# Reading a nanobody interface, side chain by side chain

The surface our nanobody covers is a stretch of β-strands and neighbouring loops, rich in aromatic rings and dotted with glutamates. It belongs to the target, a MoaF-like domain-containing protein from Flammeovirgaceae.

Target sequence: MNKKDLAGKTLVYAYDNGESYQLDFEEKLVKWTCIAGSAKGYSGTEIYDFAEVAPDILFVSWLEKSREVVSAVFNLNTMKVFCSYVYEMEKHQWEGKIISFSGR

Starting nanobody: QVQLQESGGGLVQPGGSLRLSCAASGSSSIFFAMGWYRQDPGKGRELVALITIDGSTKYAGSVKGRFTISRDNAKNTVYLEMSSLKPEDTAVYYCNAKKTHRMIEGSEFWGQGTQVTVSS

Folding the sequences together gives this model.
Amino acid sequence: MNKKDLAGKTLVYAYDNGESYQLDFEEKLVKWTCIAGSAKGYSGTEIYDFAEVAPDILFVSWLEKSREVVSAVFNLNTMKVFCSYVYEMEKHQWEGKIISFSGR
Amino acid sequence: QVQLQESGGGLVQPGGSLRLSCAASGSSSIFFAMGWYRQDPGKGRELVALITIDGSTKYAGSVKGRFTISRDNAKNTVYLEMSSLKPEDTAVYYCNAKKTHRMIEGSEFWGQGTQVTVSS
């Protein structure tokens, strides 16, 4: 799977801290939308990097305009997500569950 | 240390206009989101308007079409242009700023509030 295969797909997931996000993939851009948490209804569009690091294990990363660095692993075999998020020189790490991964 | 300073509140007649400003100091970073909430005595704060770093906006239904939010990222300042003001708009208006859309402790800030009174 490469970025062309991701294009048109939607990924929904929820972190254990109560945040939930939807990712809408295009070939070069990803749109994230906060669907639960303190930023519900907010969205952004970012240039992303992608690798399928093992069968059905997706590694996605991007830099946000407010200078946050996002690195996330989506394991479709276990339906788990792991995210590393760098904000103001501080590293944060969260875990959660994949709710859906669907295509058009 | 981030501090938010509101200005522009006051007394105005129904149908009048006000412009609220909120300047953020103590941060070199551009905030992910800035906005305005309002509160009646004895009630919780309700969202009035938000604007994100990319210029996307969100309004409460009760103010849509009458209020306009804008921001100047170079000045770390958010504005609320309020027009066609009604007595129901009377409240304390609070500036809010979020450095990130993620739930991270210490990334959300509030001003002290500015009174808006719409009365004959």
């Amino acid at each position: 799977m490469n970025k062309k295969d991701l294009a048109g797909k939607t990924l929904v997931y929820a972190y254990d801290n109560g945040e939930s996000y939807q990712l809408d993939f295009e070939e070069k851009l990803v749109k994230w939308t906060c669907i639960a948490g303190s930023a519900k209804g907010y969205s952004g569009t970012e240039i992303y990097d992608f690798a399928e690091v093992a069968p059905d294990i997706l590694f996605v990363s991007w830099l946000e305009k407010s200078r946050e660095v996002v690195s996330a692993v989506f394991n479709l075999n276990t339906m788990k997500v792991f995210c590393s998020y760098v904000y103001e020189m501080e590293k944060h790490q969260w875990e959660g569950k994949i709710i859906s991964f669907s295509g058009r | 240390q981030v501090q938010l300073q509101e200005s522009g509140g006051g007394l105005v007649q129904p149908g009048g206009s006000l412009r609220l400003s909120c300047a953020a100091s103590g941060s070199s970073s551009i905030f992910f989101a800035m906005g305005w909430y309002r509160q009646d005595p004895g009630k919780g704060r309700e969202l009035v308007a938000l604007i994100t770093i990319d210029g996307s906006t969100k309004y409460a239904g009760s103010v849509k079409g009458r209020f306009t939010i804008s921001r100047d990222n170079a000045k770390n300042t958010v504005y609320l242009e309020m027009s066609s003001l009604k007595p129901e708009d009377t409240a304390v208006y609070y500036c809010n700023a979020k450095k990130t859309h993620r739930m991270i402790e210490g990334s959300e800030f509030w001003g002290q509030g500015t009174q808006v009174t719409v009365s004959s």

Every structure and every effect here is computed by comparing predicted interfaces, and none is measured. Numbering runs sequentially along each chain, without an antibody scheme. Each mutant is built on, and compared with, the best design so far, called the incumbent. Residues belong to the binder unless marked as the target's.

## Ile104 to Phe

Q: Ile104, in CDR3, rests against target Tyr85, Tyr87, His92 and Trp94. With Phe here, is predicted binding worse than the incumbent's?

A: Yes, worse. Phe loses target Tyr87, and nearby Arg102 loses its packing against target Tyr15 and Glu19. The larger ring probably crowds this aromatic cluster.

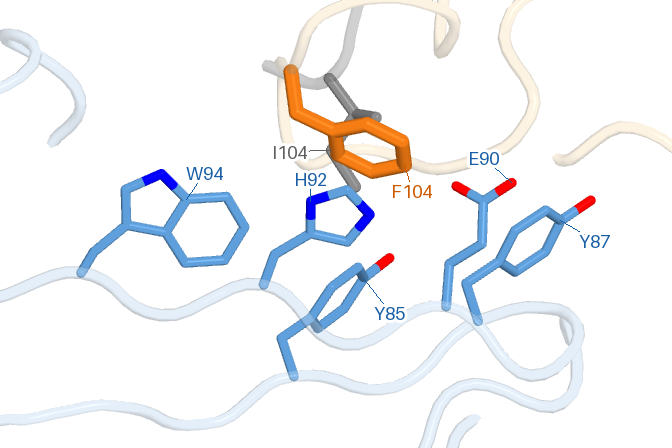
Ile104 to Phe beside target Tyr85, Tyr87, His92 and Trp94, with the old side chain gray, the new orange and target residues blue. In every panel, a dashed line is a polar contact in that particular model; the description keeps to bonds found in a majority of the models.

## Lys58 to Ile

Q: Lys58, in CDR2, has no lasting target contact. Before we order Ile here, is it predicted to hurt binding?

A: No, it is essentially neutral, and Lys stays. Ile only grazes target Gly41, apparently too little to matter.

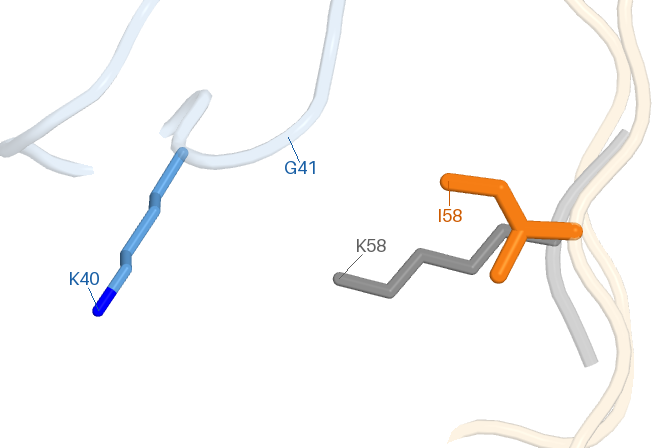
Lys58 to Ile near target Lys40 and Gly41.

## Ser27 to Asn

Q: Ser27, in CDR1, just brushes target Glu88. Should we expect an Asn mutant to bind worse?

A: No, about the same, so Ser stays. Asn makes no persistent contact, suggesting a peripheral position.

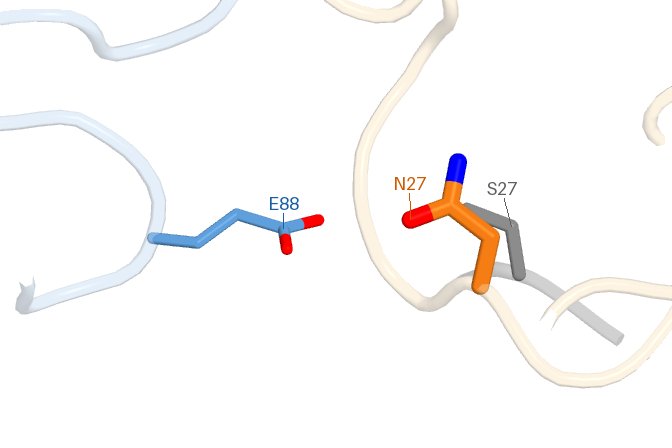
Ser27 to Asn near target Glu88.

## Arg102 to Val

Q: Arg102, in CDR3, lies against target Tyr15, Glu19, Tyr21, Tyr85 and Trp94, and salt-bridges that glutamate. Does Val outperform it in predicted binding?

A: No, it underperforms, and the complex cannot be modelled reliably. Val presumably lacks both the reach to span the rings and the charge to pair with the acid.

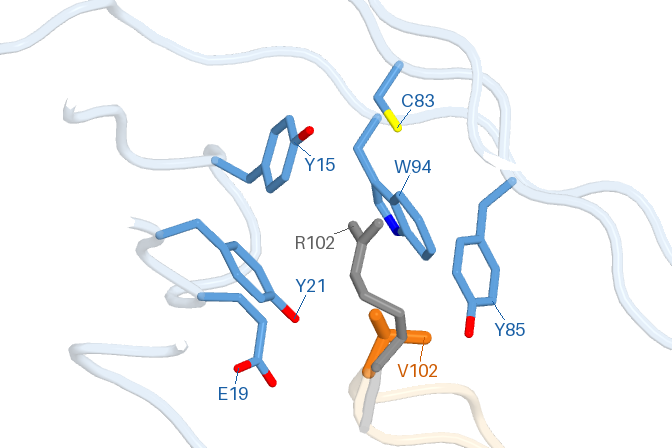
Arg102 to Val among target Tyr15, Glu19, Tyr21, Tyr85 and Trp94.

## Ser28 to Glu, Leu50 to Phe, His101 to Phe

Q: Ser28 (CDR1) grazes target Arg67, and Leu50 (CDR2) leans on target Tyr42. His101 (CDR3) touches target Trp32 and hydrogen-bonds to target Tyr21 and Glu64. What do we expect from Glu28, Phe50 and Phe101 together?

A: Binding is likely much impaired, with no trustworthy pose. Phe cannot make histidine's side-chain hydrogen bonds, but any of the three mutations could be responsible.

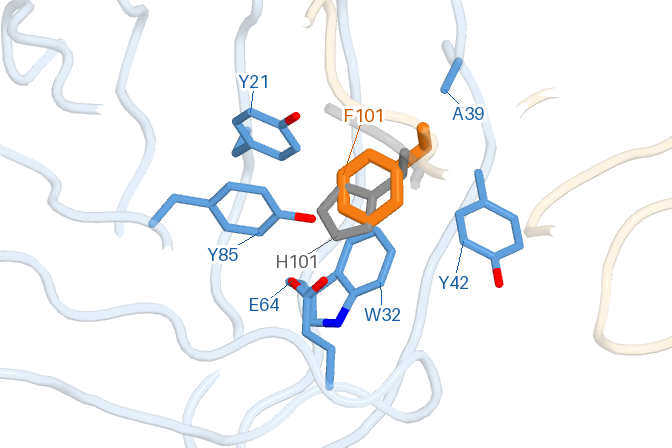
His101 to Phe near target Tyr21, Trp32 and Glu64.

## Ser28 to Thr, Ser29 to Lys, Asp54 to Glu

Q: In CDR1, Ser28 and Ser29 skim target Arg67 and Glu88 respectively, while Asp54 in CDR2 touches target Lys65. With Thr28, Lys29 and Glu54, is predicted binding worse?

A: No, it is better, and this becomes the incumbent. Lys29 forms salt bridges with target Glu68 and Glu88. The longer Glu54 pairs with target Lys65 and hydrogen-bonds to the backbone of target Thr45, despite the like charge of nearby target Glu46. Thr28 has no stable contact. Charge pairing plausibly helps, though no single mutation can claim the gain.

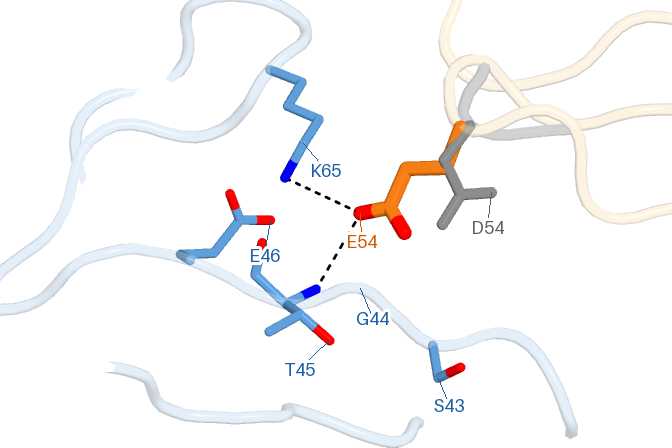
Asp54 to Glu beside target Thr45, Glu46 and Lys65.

## Leu50 to Val, His101 to Asn, Ile104 to Val

Q: Leu50 meets target Tyr42, His101 bonds to target Tyr21 and Glu64, and Ile104 fills the aromatic cluster. Would Val50, Asn101 and Val104 be expected to hurt binding?

A: Yes, predicted binding suffers. Val50 keeps its contact and Asn101 its hydrogen bonds, but Asn packs less, and Val104 loses target Tyr85 and Trp94. Lys29 and Arg102 each lose a salt bridge. Together, the smaller side chains may underfill the interface.

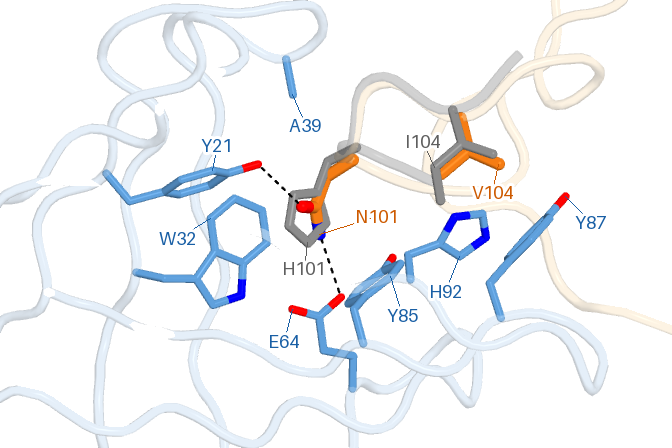
His101 to Asn and Ile104 to Val near target Tyr21, Glu64, Tyr87 and His92.

## Lys99 to Ala

Q: Lys99, in CDR3, lies on target Tyr87 and salt-bridges target Glu88. In deciding what to keep, should we expect Ala to bind worse?

A: No, it is predicted to bind better, and we carry it forward. Ala still touches target Tyr87, although both this position and Lys29 lose their bridges to target Glu88. Those bridges may be worth less than the room a small residue leaves.

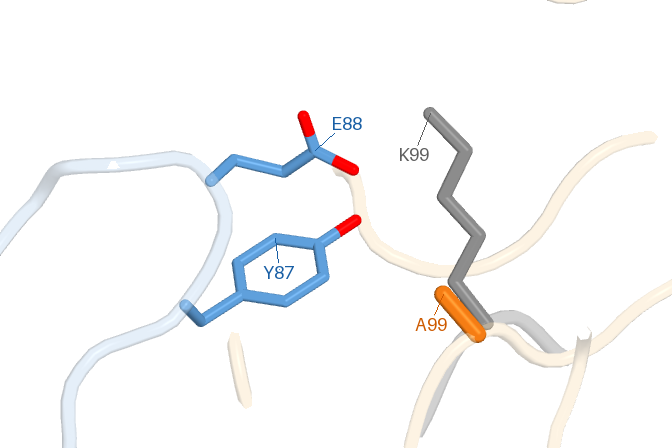
Lys99 to Ala beside target Tyr87 and Glu88.

## Thr28 to Asp, Leu50 to Ile, Thr100 to Gly

Q: Thr28 has no regular partner, and Leu50 contacts target Tyr42. Thr100, in CDR3, hydrogen-bonds to target Tyr85 and rests on target Tyr87. Does a mutant with Asp28, Ile50 and Gly100 outperform the incumbent?

A: No, it is predicted to underperform badly, and its placement is uncertain. Gly removes a hydroxyl and may loosen the loop, but its effect is not isolated.

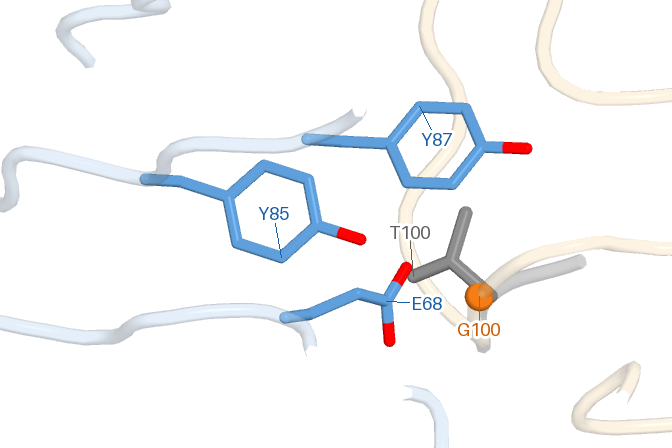
Thr100 to Gly near target Glu68, Tyr85 and Tyr87.

## Lys29 to Arg, Ala99 to Pro, Ile104 to Leu

Q: Lys29 now engages target Glu68 and the backbone of target Ser66. Ala99 touches target Tyr87, and Ile104 occupies the aromatic cluster. What is expected of Arg29, Pro99 and Leu104?

A: Binding is likely severely impaired. The nanobody shifts: Arg29 lands on target Tyr87, Pro99 only skims target Ser66 and Glu68, and Leu104 loses steady contact. Altered CDR3 geometry is one possible cause.

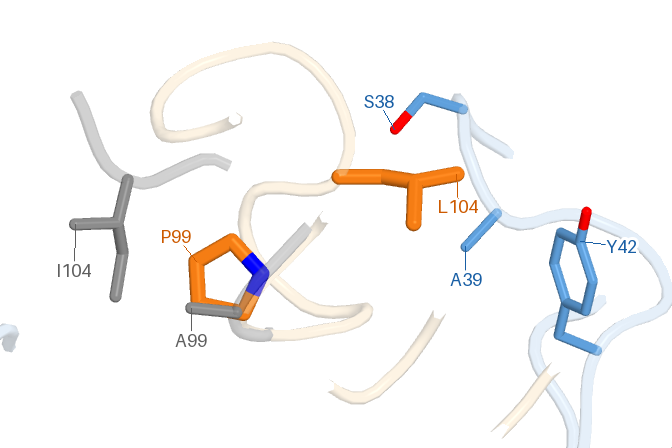
Ile104 to Leu and Ala99 to Pro, with the old binder laid onto the new pose, near target Ser38, Ala39 and Tyr42.

## Ala99 to Arg

Q: Ala99 sits against target Tyr87. With Arg instead, is predicted binding worse?

A: Yes, worse. Arg hydrogen-bonds to target Tyr87 and salt-bridges target Glu88, but Lys29 loses its links to target Ser66 and Glu68, and His101 its backbone bond to target Tyr21. With Lys also trailing Ala, long positive side chains here seem to cost more than they earn.

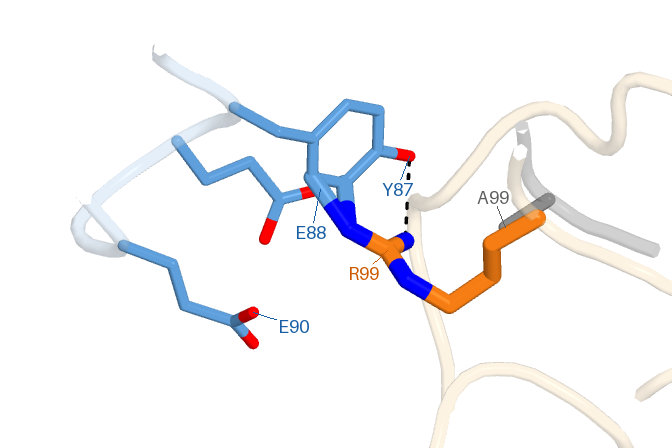
Ala99 to Arg beside target Tyr87, Glu88 and Glu90.

## Glu54 to Asp, Lys58 to Ile, His101 to Pro

Q: Glu54 bonds to target Thr45 and Lys65, Lys58 now reaches target Tyr42, and His101 bonds to target Tyr21 and Glu64. Before ordering Asp54, Ile58 and Pro101, should we expect harm to binding?

A: Yes, predicted binding suffers greatly. Asp54 merely touches target Lys65, Ile58 loses contact, and Pro101 retains only target Trp32. Losing polar bonds in both loops probably contributes, though we cannot apportion the damage.

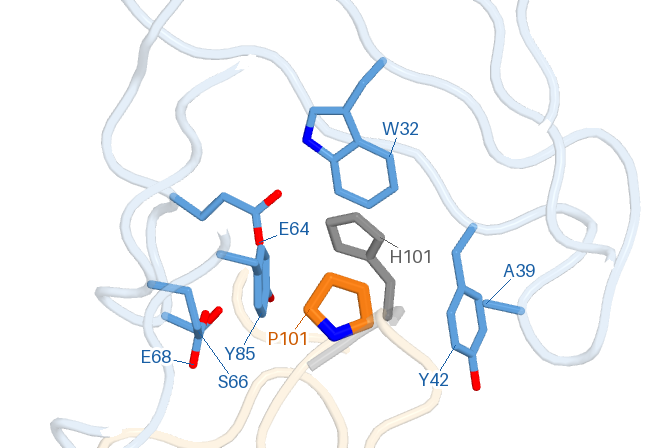
His101 to Pro near target Trp32, Tyr42 and Glu64.

## Thr100 to Lys

Q: Thr100 hydrogen-bonds to target Tyr85 and packs against target Tyr87. Should a Lys mutant be expected to bind worse?

A: Yes, far worse, with no dependable pose. Target Glu68 is nearby, but this spot probably needs a compact hydroxyl-bearing residue more than a long, charged one.

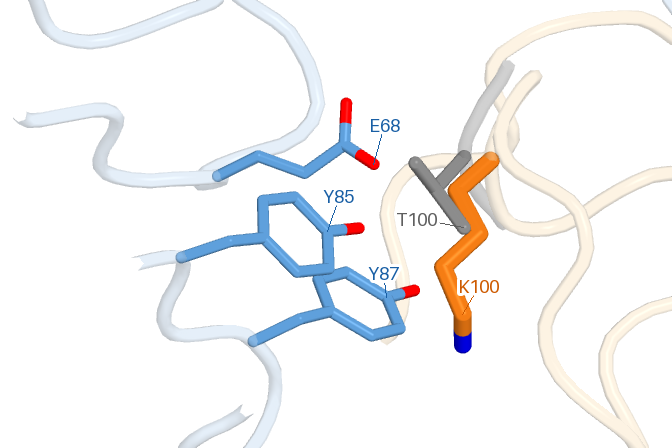
Thr100 to Lys near target Glu68, Tyr85 and Tyr87.

## Phe31 to Asp

Q: Phe31, in CDR1, has no consistent target contact. Does Asp outperform it in predicted binding?

A: No, it falls far short, and no convincing complex emerges. Contacts do not explain this; perhaps the ring supports the nanobody's own loop structure.

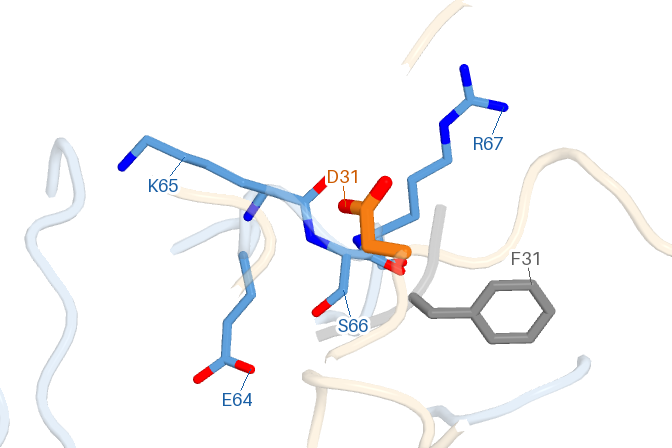
Phe31 to Asp, with the mutant laid onto the earlier pose, near target Glu64, Lys65, Ser66 and Arg67.

## Ile104 to Pro

Q: Ile104 still nestles among target Tyr85, Tyr87, His92 and Trp94. What outcome do we expect from Pro?

A: Binding is likely greatly impaired, and the pose is unreliable. Pro constrains the backbone and has less reach. Since Phe also fell short, this site appears to select for shape as well as hydrophobicity.

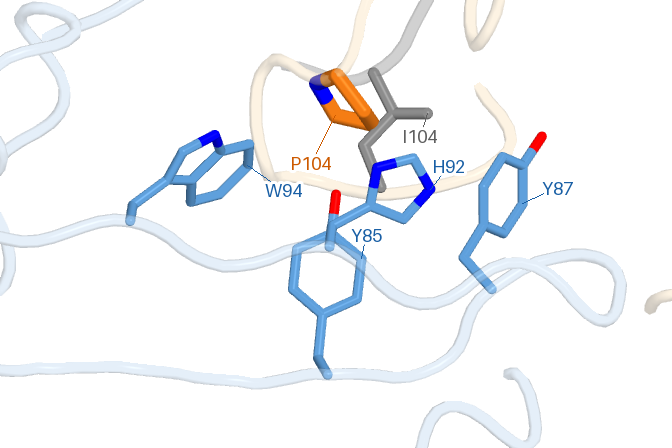
Ile104 to Pro among target Tyr85, Tyr87, His92 and Trp94.

## Thr52 to Asp

Q: Thr52, in CDR2, leans on target Tyr42. Is predicted binding worse with Asp?

A: No, the two are comparable, and Thr stays. Asp keeps the contact while Leu50 and Lys58 lose theirs with that ring, suggesting that this packing is forgiving.

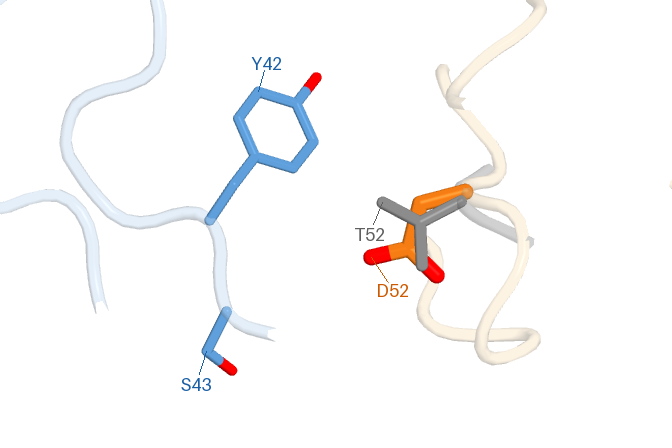
Thr52 to Asp beside target Tyr42 and Ser43.

## Leu50 to Ser

Q: Leu50 also packs against target Tyr42. Before Ser goes on the order sheet, is it predicted to hurt binding?

A: No, it is predicted to help, giving a new incumbent. Ser hydrogen-bonds to the tyrosine, and Glu54 gains packing against target Thr45. Tyrosine offers a hydroxyl as well as a ring, and a small polar partner may let CDR2 settle closer.

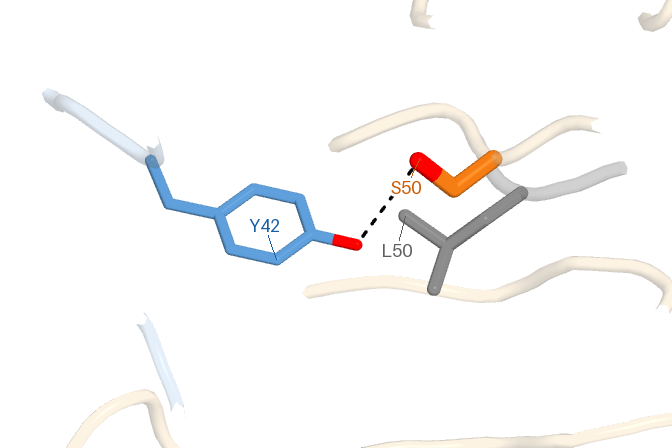
Leu50 to Ser beside target Tyr42.

## His101 to Pro

Q: His101 hydrogen-bonds to target Tyr21 and Glu64 and packs against both, as well as target Trp32. Should we expect Pro, on its own, to bind worse?

A: Yes, worse. Pro touches target Trp32 and Glu64 but loses the hydrogen bonds, and Arg102 loses its salt bridge to target Glu19. Lacking a polar side chain and a backbone NH, Pro probably cannot hold the loop in position.

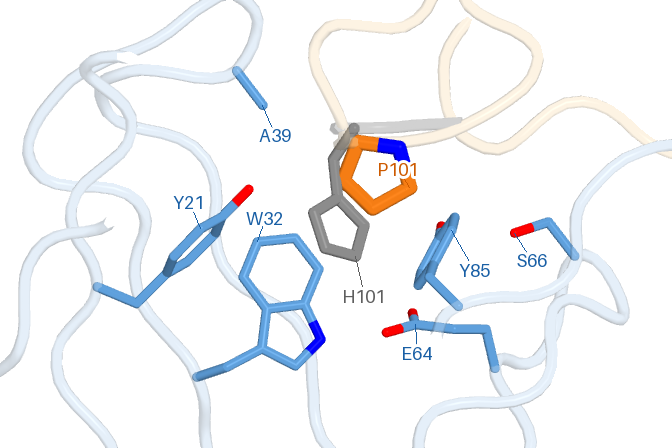
His101 to Pro near target Tyr21, Trp32 and Glu64.

## Phe31 to Tyr

Q: Phe31 now just grazes target Ser66. Does Tyr outperform it in predicted binding?

A: No, it underperforms by a wide margin. Tyr has no lasting contact, and Glu54 loses its packing on target Thr45, hardly enough to explain the drop. As with Asp, added polarity may disturb the nanobody's own packing.

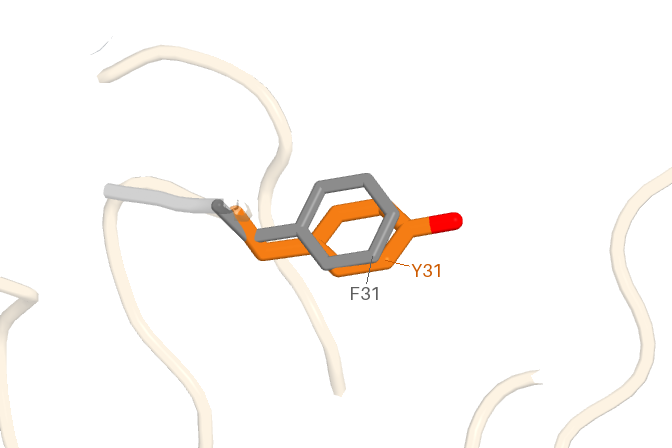
Phe31 to Tyr, with no target residue close enough to draw.

## What this target wants

The best design carries Ser28 to Thr, Ser29 to Lys, Leu50 to Ser, Asp54 to Glu and Lys99 to Ala. It is predicted to bind far better than the starting nanobody, with a confidently modelled interface.

Its sequence: QVQLQESGGGLVQPGGSLRLSCAASGSTKIFFAMGWYRQDPGKGRELVASITIEGSTKYAGSVKGRFTISRDNAKNTVYLEMSSLKPEDTAVYYCNAKATHRMIEGSEFWGQGTQVTVSS

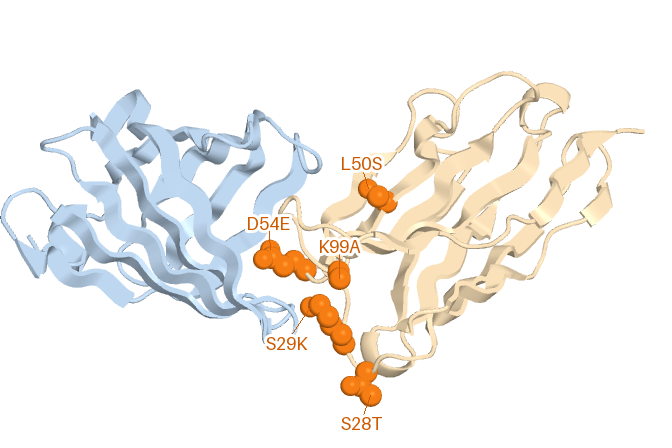
The final complex, with the target pale blue, the binder pale orange and side chains that differ from the start as orange spheres.

The predictions favor an intact CDR3 core. That means Thr100's hydroxyl for target Tyr85, His101's hydrogen bonds to target Tyr21 and Glu64, Arg102's length and charge for target Glu19 and the surrounding rings, and Ile104's branched hydrophobic shape in the aromatic cluster.

Around that core, they favor a small residue at 99 and a small polar one at 50, facing target Tyr42. Lys29 and Glu54 complement target Glu68 and Lys65, although they were only introduced together, along with Thr28. Positions 27, 52 and 58 tolerate the substitutions tried singly.

The predictions argue against long positive side chains at 99 or 100, proline at 101 or 104, a bulky ring at 104, shortening Arg102 to Val, and making Phe31 more polar, however little of the target it touches.